Biochemist: An arginine sits next to the very end of this target, beside a patch of leucines and phenylalanines. The target is a DUF2384 domain-containing protein from Deinococcus, and the binder is a nanobody, numbered sequentially rather than by an antibody scheme.

Target: MNAHAHSQQPQAPRADLARILETEDYSLENIEAVALSLGGRQGADHFLNKRFPELGGRTPEEAVNDGDGEGVMYFLLRF

Starting nanobody: QVQLVESGGGSVQAGGSLRLSCVASGDISSLRTLGWFRQAPGKEREGVAALSILFGLTYYADSVKGRFTVSLDNAKNTVYLQMNSLKPEDTALYYCAAFRGILGVEIVAEEVDYWGQGTQVTVSA

Predicted starting complex, target first:
């Protein structure tokens, strides 16, 4: 369901994907911003809290803390 | 390549239930959305339900909300469609569908990357 309630919440800040990719700033903050722009708060929370086989069984946060923020961003953005 | 194999179709009386399964295999790590379409005789194929793999978001056609539930078993790479309170108008060939390029958004047939062969559902009055 993509419909909004009749009261609006502030939109999540638009991720500056071009800047992120150019600077290679794959911090958790930037990964969350991209996830927010793609799936909203609910989708981003789901993504950030789930363990993925593609990340070696880790959550995105765990993978970023291991130094694999690039892998997380690549996984998030690849189709 | 990705292969999608449906099962669980059959005949049932109105008010009954069926559960469809679709097993995905092959190069499935690139998939982002799994869903179900249906096509009744003489009609266009229409989206029924879908689930975003990364974001856990679901979509349902208005005609099936409250009656159908889509779910995913990641360990088995299997998407399910639980169909309850079935009506004769649910009679159709049901297709599993997979999308590589759509992240948690609406489901349209033109953007499907991989189709299953279809499984027939027949609901008698």
């Amino acid at each position: 369901m993509n419909a909004h309630a009749h009261s609006q919440q502030p939109q999540a800040p638009r991720a500056d994907l071009a800047r992120i990719l150019e600077t290679e700033d794959y911090s958790l903050e930037n990964i969350e911003a991209v996830a927010l722009s793609l799936g909203g708060r609910q989708g981003a929370d789901h993504f950030l809290n789930k363990r993925f086989p593609e990340l070696g069984g880790r959550t995105p946060e765990e993978a970023v803390n291991d130094g694999d923020g690039e892998g997380v961003m690549y996984f998030l953005l690849r189709f | 390549q990705v292969q999608l194999v449906e099962s669980g179709g059959g005949s049932v009386q109105a008010g009954g239930s069926l559960r469809l399964s679709c097993v995905a295999s092959g190069d499935i790590s690139s998939l982002r959305t799994l869903g179900w379409f249906r096509q009744a005789p003489g009609k266009e194929r229409e989206g029924v339900a879908a689930l975003s793999i990364l974001f856990g978001l679901t979509y349902y056609a208005d005609s099936v909300k409250g009656r159908f539930t889509v779910s995913l078993d990641n360990a088995k790479n299997t998407v399910y469609l639980q169909m309850n309170s079935l009506k004769p108008e649910d009679t159709a060939l049901y297709y599993c569908a997979a999308f590589r390029g759509i992240l948690g958004v609406e489901i349209v047939a033109e953007e499907v990357d991989y189709w299953g062969q279809g499984t027939q559902v027949t609901v008698s009055a």

Structural biologist: All the structures and binding changes here are computed predictions, not laboratory measurements. Initially, the binder's CDR2 residues Leu54, Phe55 and Leu57 cover that patch and an adjoining helix, while Arg32 in CDR1 lies against the arginine, target Arg78. Each set of binder swaps is compared with the working design, the best so far.

Biochemist: Is Leu54→Trp + Phe55→Leu + Leu103→Val + Glu106→Tyr predicted to be the better binder?

Structural biologist: No, predicted far worse, with no reliable pose. Leu54 normally meets target Phe52, Phe75 and Leu76, and Phe55 spans target Leu38 to Phe47. The two CDR3 residues only graze the target, so I suspect the reshaped CDR2, though no swap is isolated.

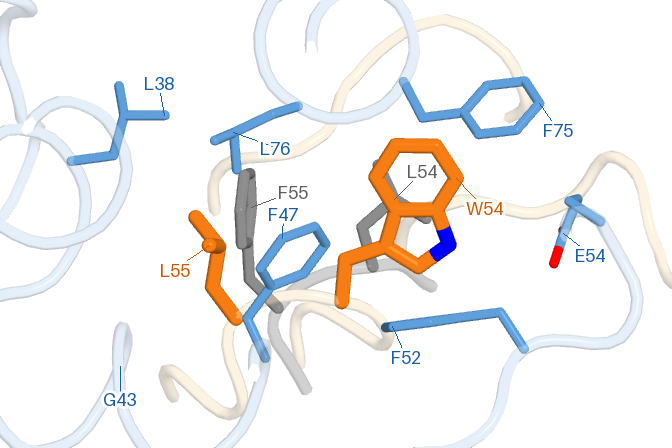
Phe55→Leu and Leu54→Trp near target Leu38, Phe47, Phe52 and Leu76, with old side chains gray, new ones orange and target residues blue. In every panel, a dashed line is a polar contact in that particular model; the text follows the consensus of the predictions, so the two can differ.

Biochemist: What verdict would you give Leu103→Thr?

Structural biologist: Neutral; predicted binding is about flat. Leu103 only brushes target Leu38, and threonine makes no lasting contact. The pose shifts and binder Arg32 settles against target Phe75, but we keep the starting design.

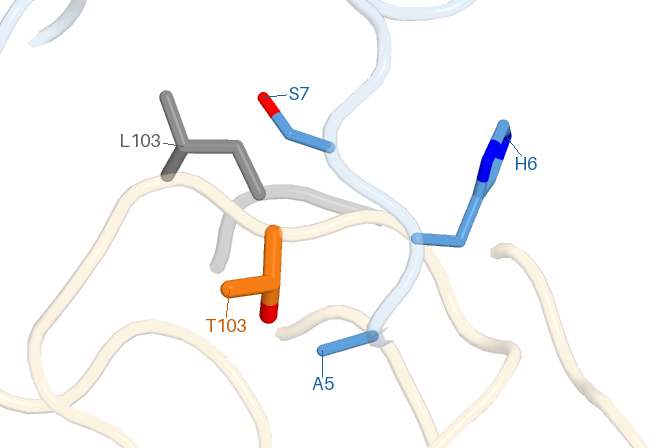
Leu103→Thr near target Ala5, His6 and Ser7, with the old binder laid onto the new pose.

Biochemist: Is Ser30→Gln + Phe99→Leu + Arg100→Tyr + Ala109→Pro deleterious?

Structural biologist: No, it is predicted to be advantageous and becomes the working design. None of the old residues holds the target. Now Gln30 and Tyr100 both lie against target Arg78, and Gln30 adds a backbone hydrogen bond. Replacing a positive charge with an aromatic ring plausibly suits an arginine neighbour, but the credit belongs to the group.

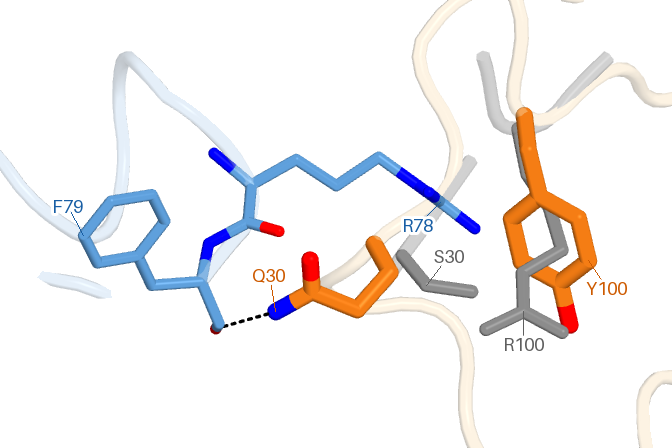
Ser30→Gln and Arg100→Tyr beside target Arg78 and Phe79.

Biochemist: Claim: Gln30→Ser + Tyr100→Arg + Glu111→Leu binds better than the working design. Agree or disagree?

Structural biologist: Disagree; it is predicted to bind far worse, without a dependable pose. Both new partners of target Arg78 are gone. Yet the starting design docks with Ser30 and Arg100, so losing Glu111, which makes no steady contact, may also matter.

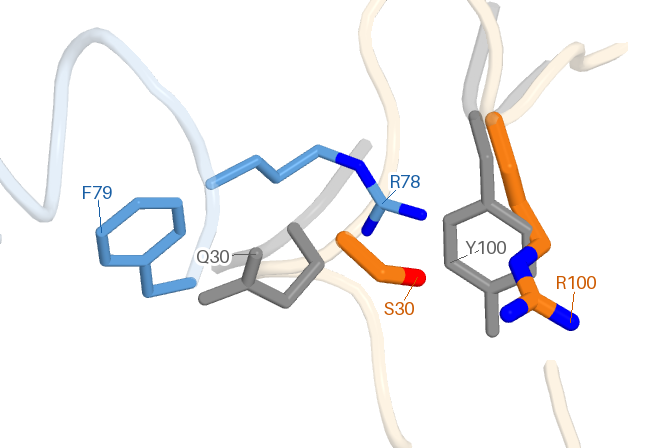
Gln30→Ser and Tyr100→Arg beside target Arg78 and Phe79.

Biochemist: So if I introduce Thr33→Ile + Gly101→Arg + Gly104→Ile, does binding go down?

Structural biologist: No, predicted binding goes up, and all three carry forward. None engages the target before or after. Instead, binder Ile102 gains contact with target Leu77, Leu103 with target Leu38, and Arg32 with target Phe75, while Gln30 loses its hydrogen bond. Replacing flexible glycines may help organise CDR3.

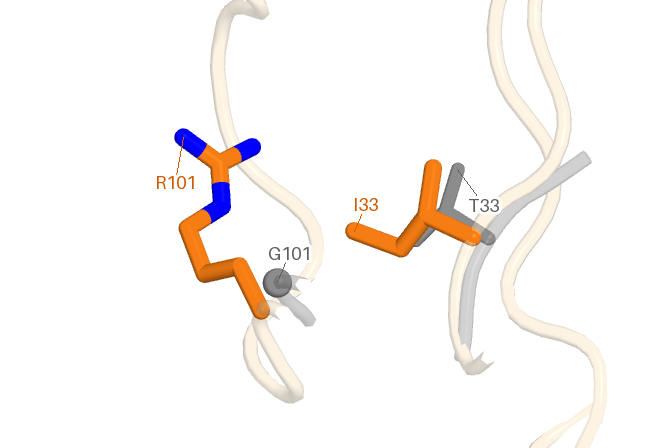
Thr33→Ile and Gly101→Arg, with no target residue close enough to draw.

Biochemist: Is Leu54→Trp + Leu57→Tyr + Leu103→Ile predicted to bind better?

Structural biologist: No, far worse, and the prediction finds no convincing pose. Leu54 nestles among target Phe47, Phe52, Phe75 and Leu76, Leu57 rests on target Gly39, Gln42 and Gly43, and Leu103 on target Leu38. Bulky rings may crowd the CDR2 sites, though the swaps cannot be separated here.

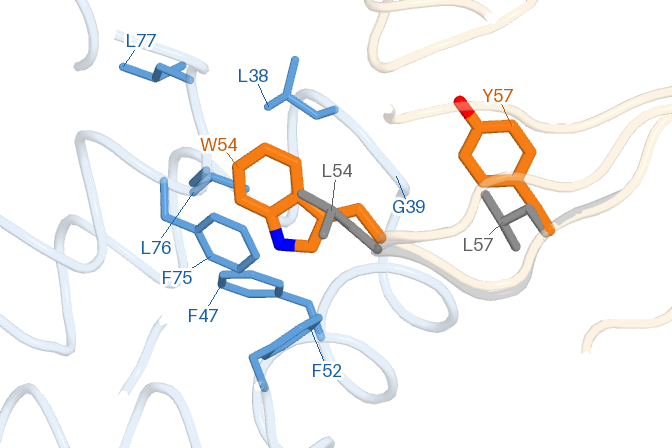
Leu54→Trp and Leu57→Tyr laid onto the earlier pose, near target Gly39, Phe47, Phe52 and Leu76.

Biochemist: What is your verdict on Ile53→Gln + Phe55→Ser + Leu103→Trp?

Structural biologist: Unfavourable; predicted binding falls steeply and the pose becomes uncertain. Ile53 makes a backbone hydrogen bond to target Lys50, which glutamine could in principle keep. Serine, however, cannot cover the nonpolar surface under Phe55, and tryptophan adds bulk where Leu103 meets target Leu38.

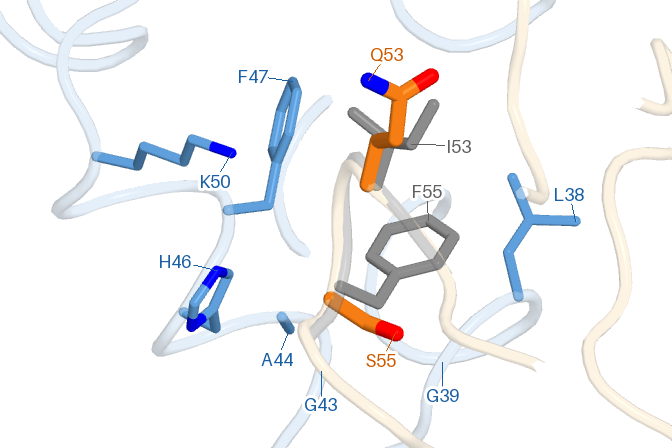
Phe55→Ser and Ile53→Gln laid onto the earlier pose, near target Leu38, Phe47 and Lys50.

Biochemist: Is Glu110→Ser deleterious?

Structural biologist: Yes, it is predicted to be deleterious. Neither side chain at this CDR3 position has a steady target partner, so the contacts do not explain the loss.

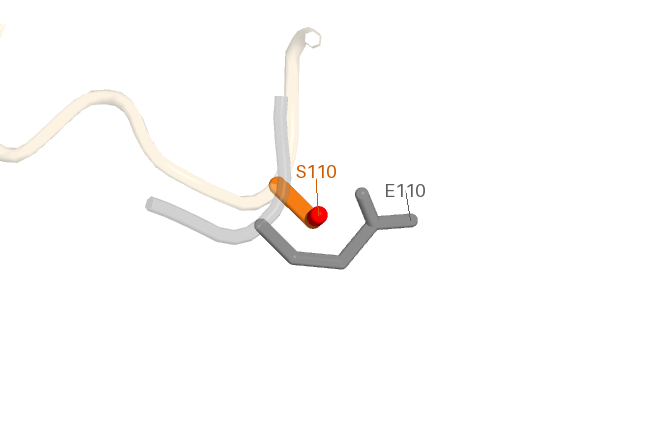
Glu110→Ser, with no target residue within drawing range.

Biochemist: Suppose I claim that Arg32→Tyr + Phe55→Arg + Gly56→Leu + Tyr100→Phe binds better. Do you agree?

Structural biologist: I disagree; it is predicted to be much worse, with no trustworthy pose. Arg32 normally hydrogen bonds to the backbone of target Phe75 and, like Tyr100, leans on target Arg78. Both are altered, a charge replaces Phe55 on a greasy surface, and Gly56 gains a side chain near target His46. Any of these could contribute.

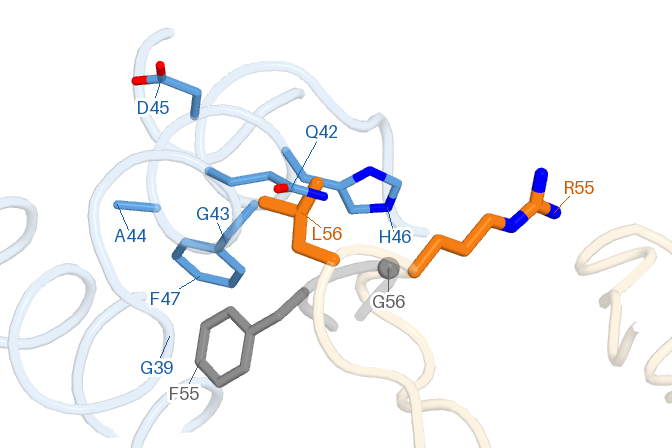
Phe55→Arg and Gly56→Leu laid onto the earlier pose, near target Gly43, His46 and Phe47.

Biochemist: If I introduce just Phe55→Leu, does binding go down?

Structural biologist: Yes, predicted binding drops sharply, and no pose is convincing. Phe55 lies over target Gly39 and Gly43, between target Leu38, Phe47 and Leu76. Glycines leave a helix face open to a broad, flat ring. Leucine is hydrophobic too, so size and shape appear to matter here.

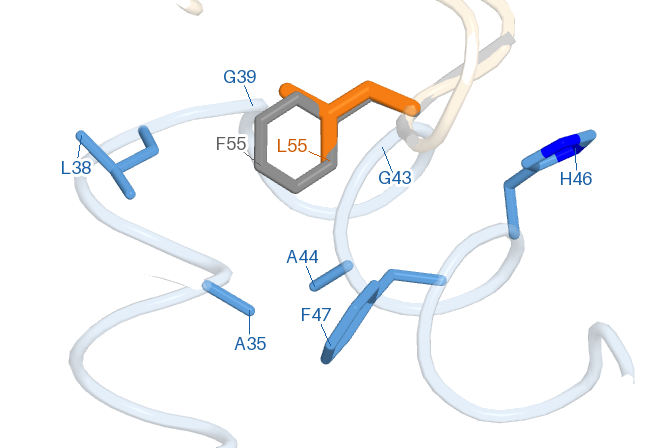
Phe55→Leu laid onto the earlier pose, near target Leu38, Gly39, Gly43 and Phe47.

Biochemist: Is the Val105→Asn variant predicted to be the better binder?

Structural biologist: Yes, predicted better, and Asn105 joins the working design. Neither residue holds the target, so there is no direct explanation in the contacts. A polar side chain might suit the shape or solvent exposure of CDR3.

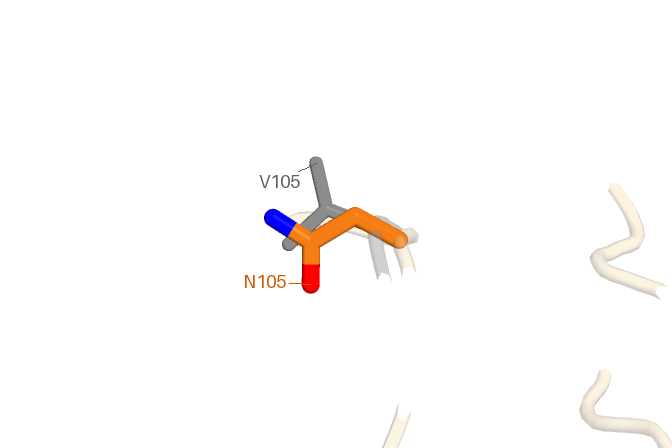
Val105→Asn, with no target residue near enough to show.

Biochemist: What verdict would you give Ser29→Ala + Leu54→Thr + Phe55→Tyr + Tyr100→Gly?

Structural biologist: Unfavourable; expected binding is far lower, with no reliable pose. In the working design, Ser29 touches target Glu54, Phe55 also reaches target Ala35, and Tyr100 packs against target Arg78 with a backbone hydrogen bond. Threonine probably underfills Leu54's site and glycine removes a ring, so this cannot tell us whether Tyr55 alone is tolerated.

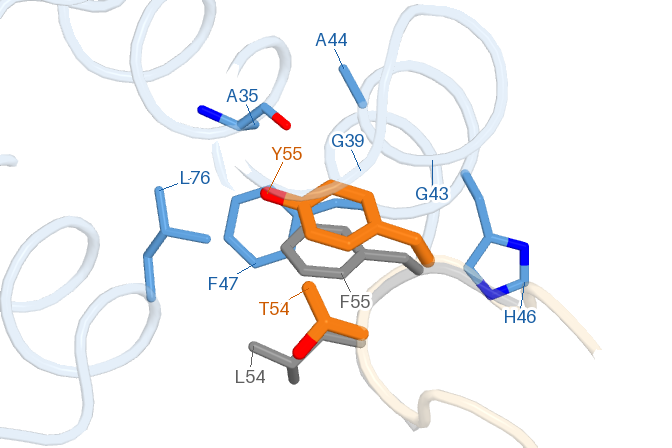
Phe55→Tyr and Leu54→Thr laid onto the earlier pose, near target Ala35, Phe47 and Leu76.

Biochemist: Is Phe55→Thr + Gly56→Gln + Tyr100→Trp deleterious?

Structural biologist: Yes, severely so in the prediction, which gives no dependable pose. Losing the Phe55 ring could be enough, judging by the leucine result. That obscures any effect of glutamine near target His46 or tryptophan near target Arg78.

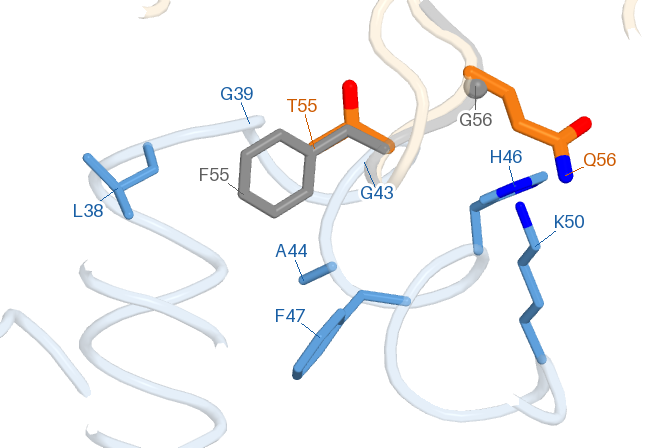
Phe55→Thr and Gly56→Gln laid onto the earlier pose, near target Gly43, His46 and Phe47.

Biochemist: Claim: Gln30→Ser + Leu99→Phe + Pro109→Ala beats the working design. Agree or disagree?

Structural biologist: Disagree; it is predicted to bind worse. Ser30 makes a backbone hydrogen bond to target Arg78 in place of glutamine's packing, and positions 99 and 109 remain out of contact. These reversions leave Tyr100 in place, suggesting that at least one of the swaps that arrived with it is useful too.

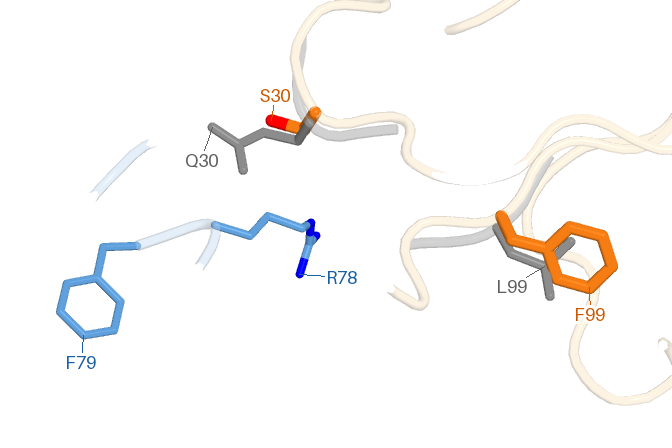
Gln30→Ser and Leu99→Phe, with target Arg78 and Phe79.

Biochemist: So if I introduce Arg32→Tyr + Ile102→Val + Glu110→Gly, does binding go down?

Structural biologist: Yes, predicted binding plunges and the pose is unresolved. Tyrosine may not reproduce Arg32's hydrogen bond to the target Phe75 backbone, and valine shortens Ile102, which now rests on target Leu38. Replacing Glu110 is already unfavourable on its own with serine, so the blame may be shared.

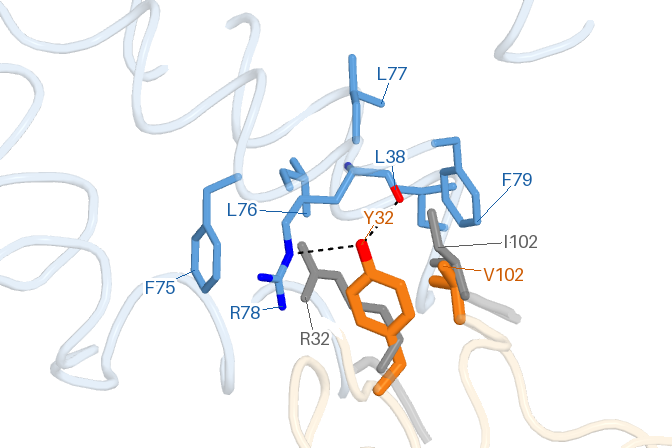
Arg32→Tyr and Ile102→Val near target Leu38, Phe75 and Arg78.

Biochemist: Is Leu57→Tyr predicted to be the better binder?

Structural biologist: No, predicted far worse. Tyrosine keeps leucine's packing on target Gly39, Gln42 and Gly43 and adds hydrogen bonds to the glycines' backbone. But the pose shifts, and binder Ser29, Arg32 and Ile53 lose their contacts with target Glu54, Arg78 and Lys50, respectively. The larger ring seems to gain locally at the expense of the overall fit.

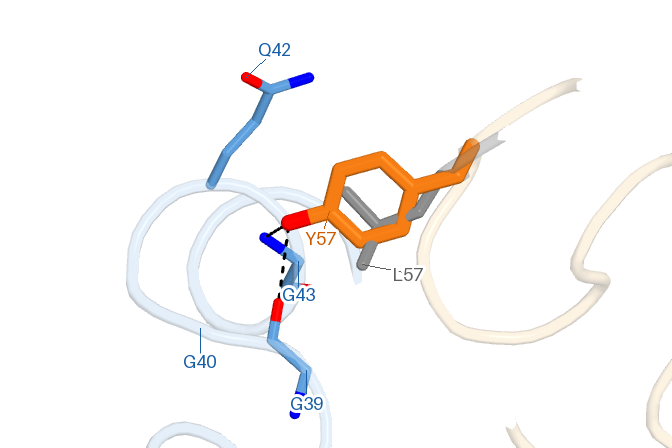
Leu57→Tyr against target Gly39, Gln42 and Gly43.

Biochemist: And your verdict on Gln30→Glu?

Structural biologist: Unfavourable; predicted binding goes down. Glutamate retains the packing on target Arg78 and adds a salt bridge, so the contacts alone do not account for it. Perhaps that bridge fails to repay the cost of stripping water from a charged group.

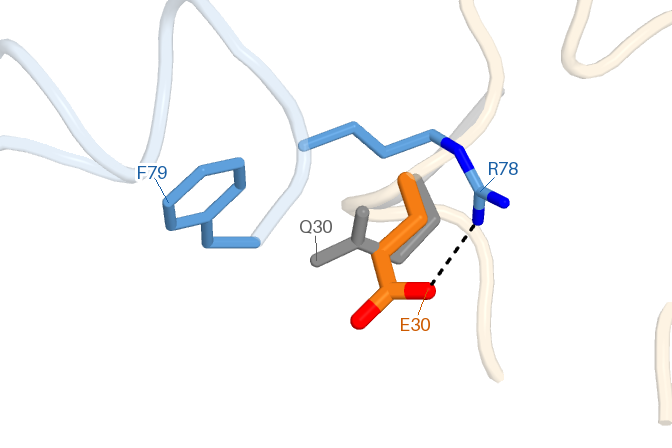
Gln30→Glu beside target Arg78 and Phe79.

Biochemist: Which design comes out best overall?

Structural biologist: The one carrying Ser30→Gln + Thr33→Ile + Phe99→Leu + Arg100→Tyr + Gly101→Arg + Gly104→Ile + Val105→Asn + Ala109→Pro. It is predicted to bind far better than the start, with a confidently modelled interface.

Final nanobody: QVQLVESGGGSVQAGGSLRLSCVASGDISQLRILGWFRQAPGKEREGVAALSILFGLTYYADSVKGRFTVSLDNAKNTVYLQMNSLKPEDTALYYCAALYRILINEIVPEEVDYWGQGTQVTVSA

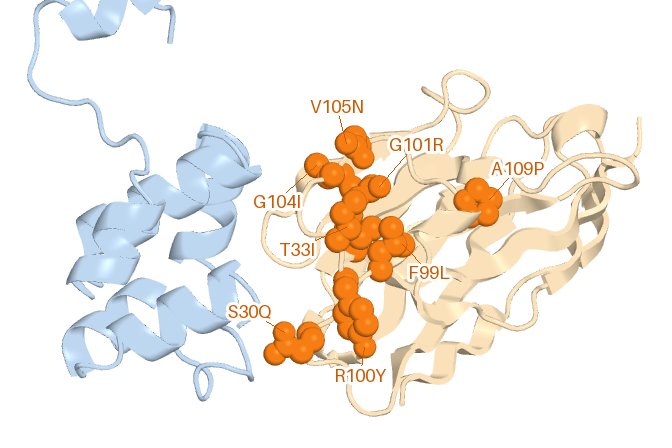
The final complex, with the target pale blue, the binder pale orange and side chains that differ from the start as orange spheres.

Biochemist: What does this target want from a binder?

Structural biologist: The predictions favour a closely fitted hydrophobic CDR2: phenylalanine at 55 over the target's glycine-bearing helix, a compact leucine at 57, and probably leucine at 54 among the target's phenylalanines, though that position never changes alone. Around target Arg78, they favour neutral Gln30, aromatic Tyr100 and Arg32, which also bonds to the target Phe75 backbone. Nonpolar Ile102 and Leu103 cover target Leu38, while the Ile53 backbone and framework Asn74 hydrogen bond to target Lys50. Away from the contacts, they favour polar Asn105 and keeping Glu110.

They argue against shrinking Phe55, putting tyrosine at 57 or placing an acid at 30. An extra hydrogen bond or salt bridge is no guarantee of better predicted binding here.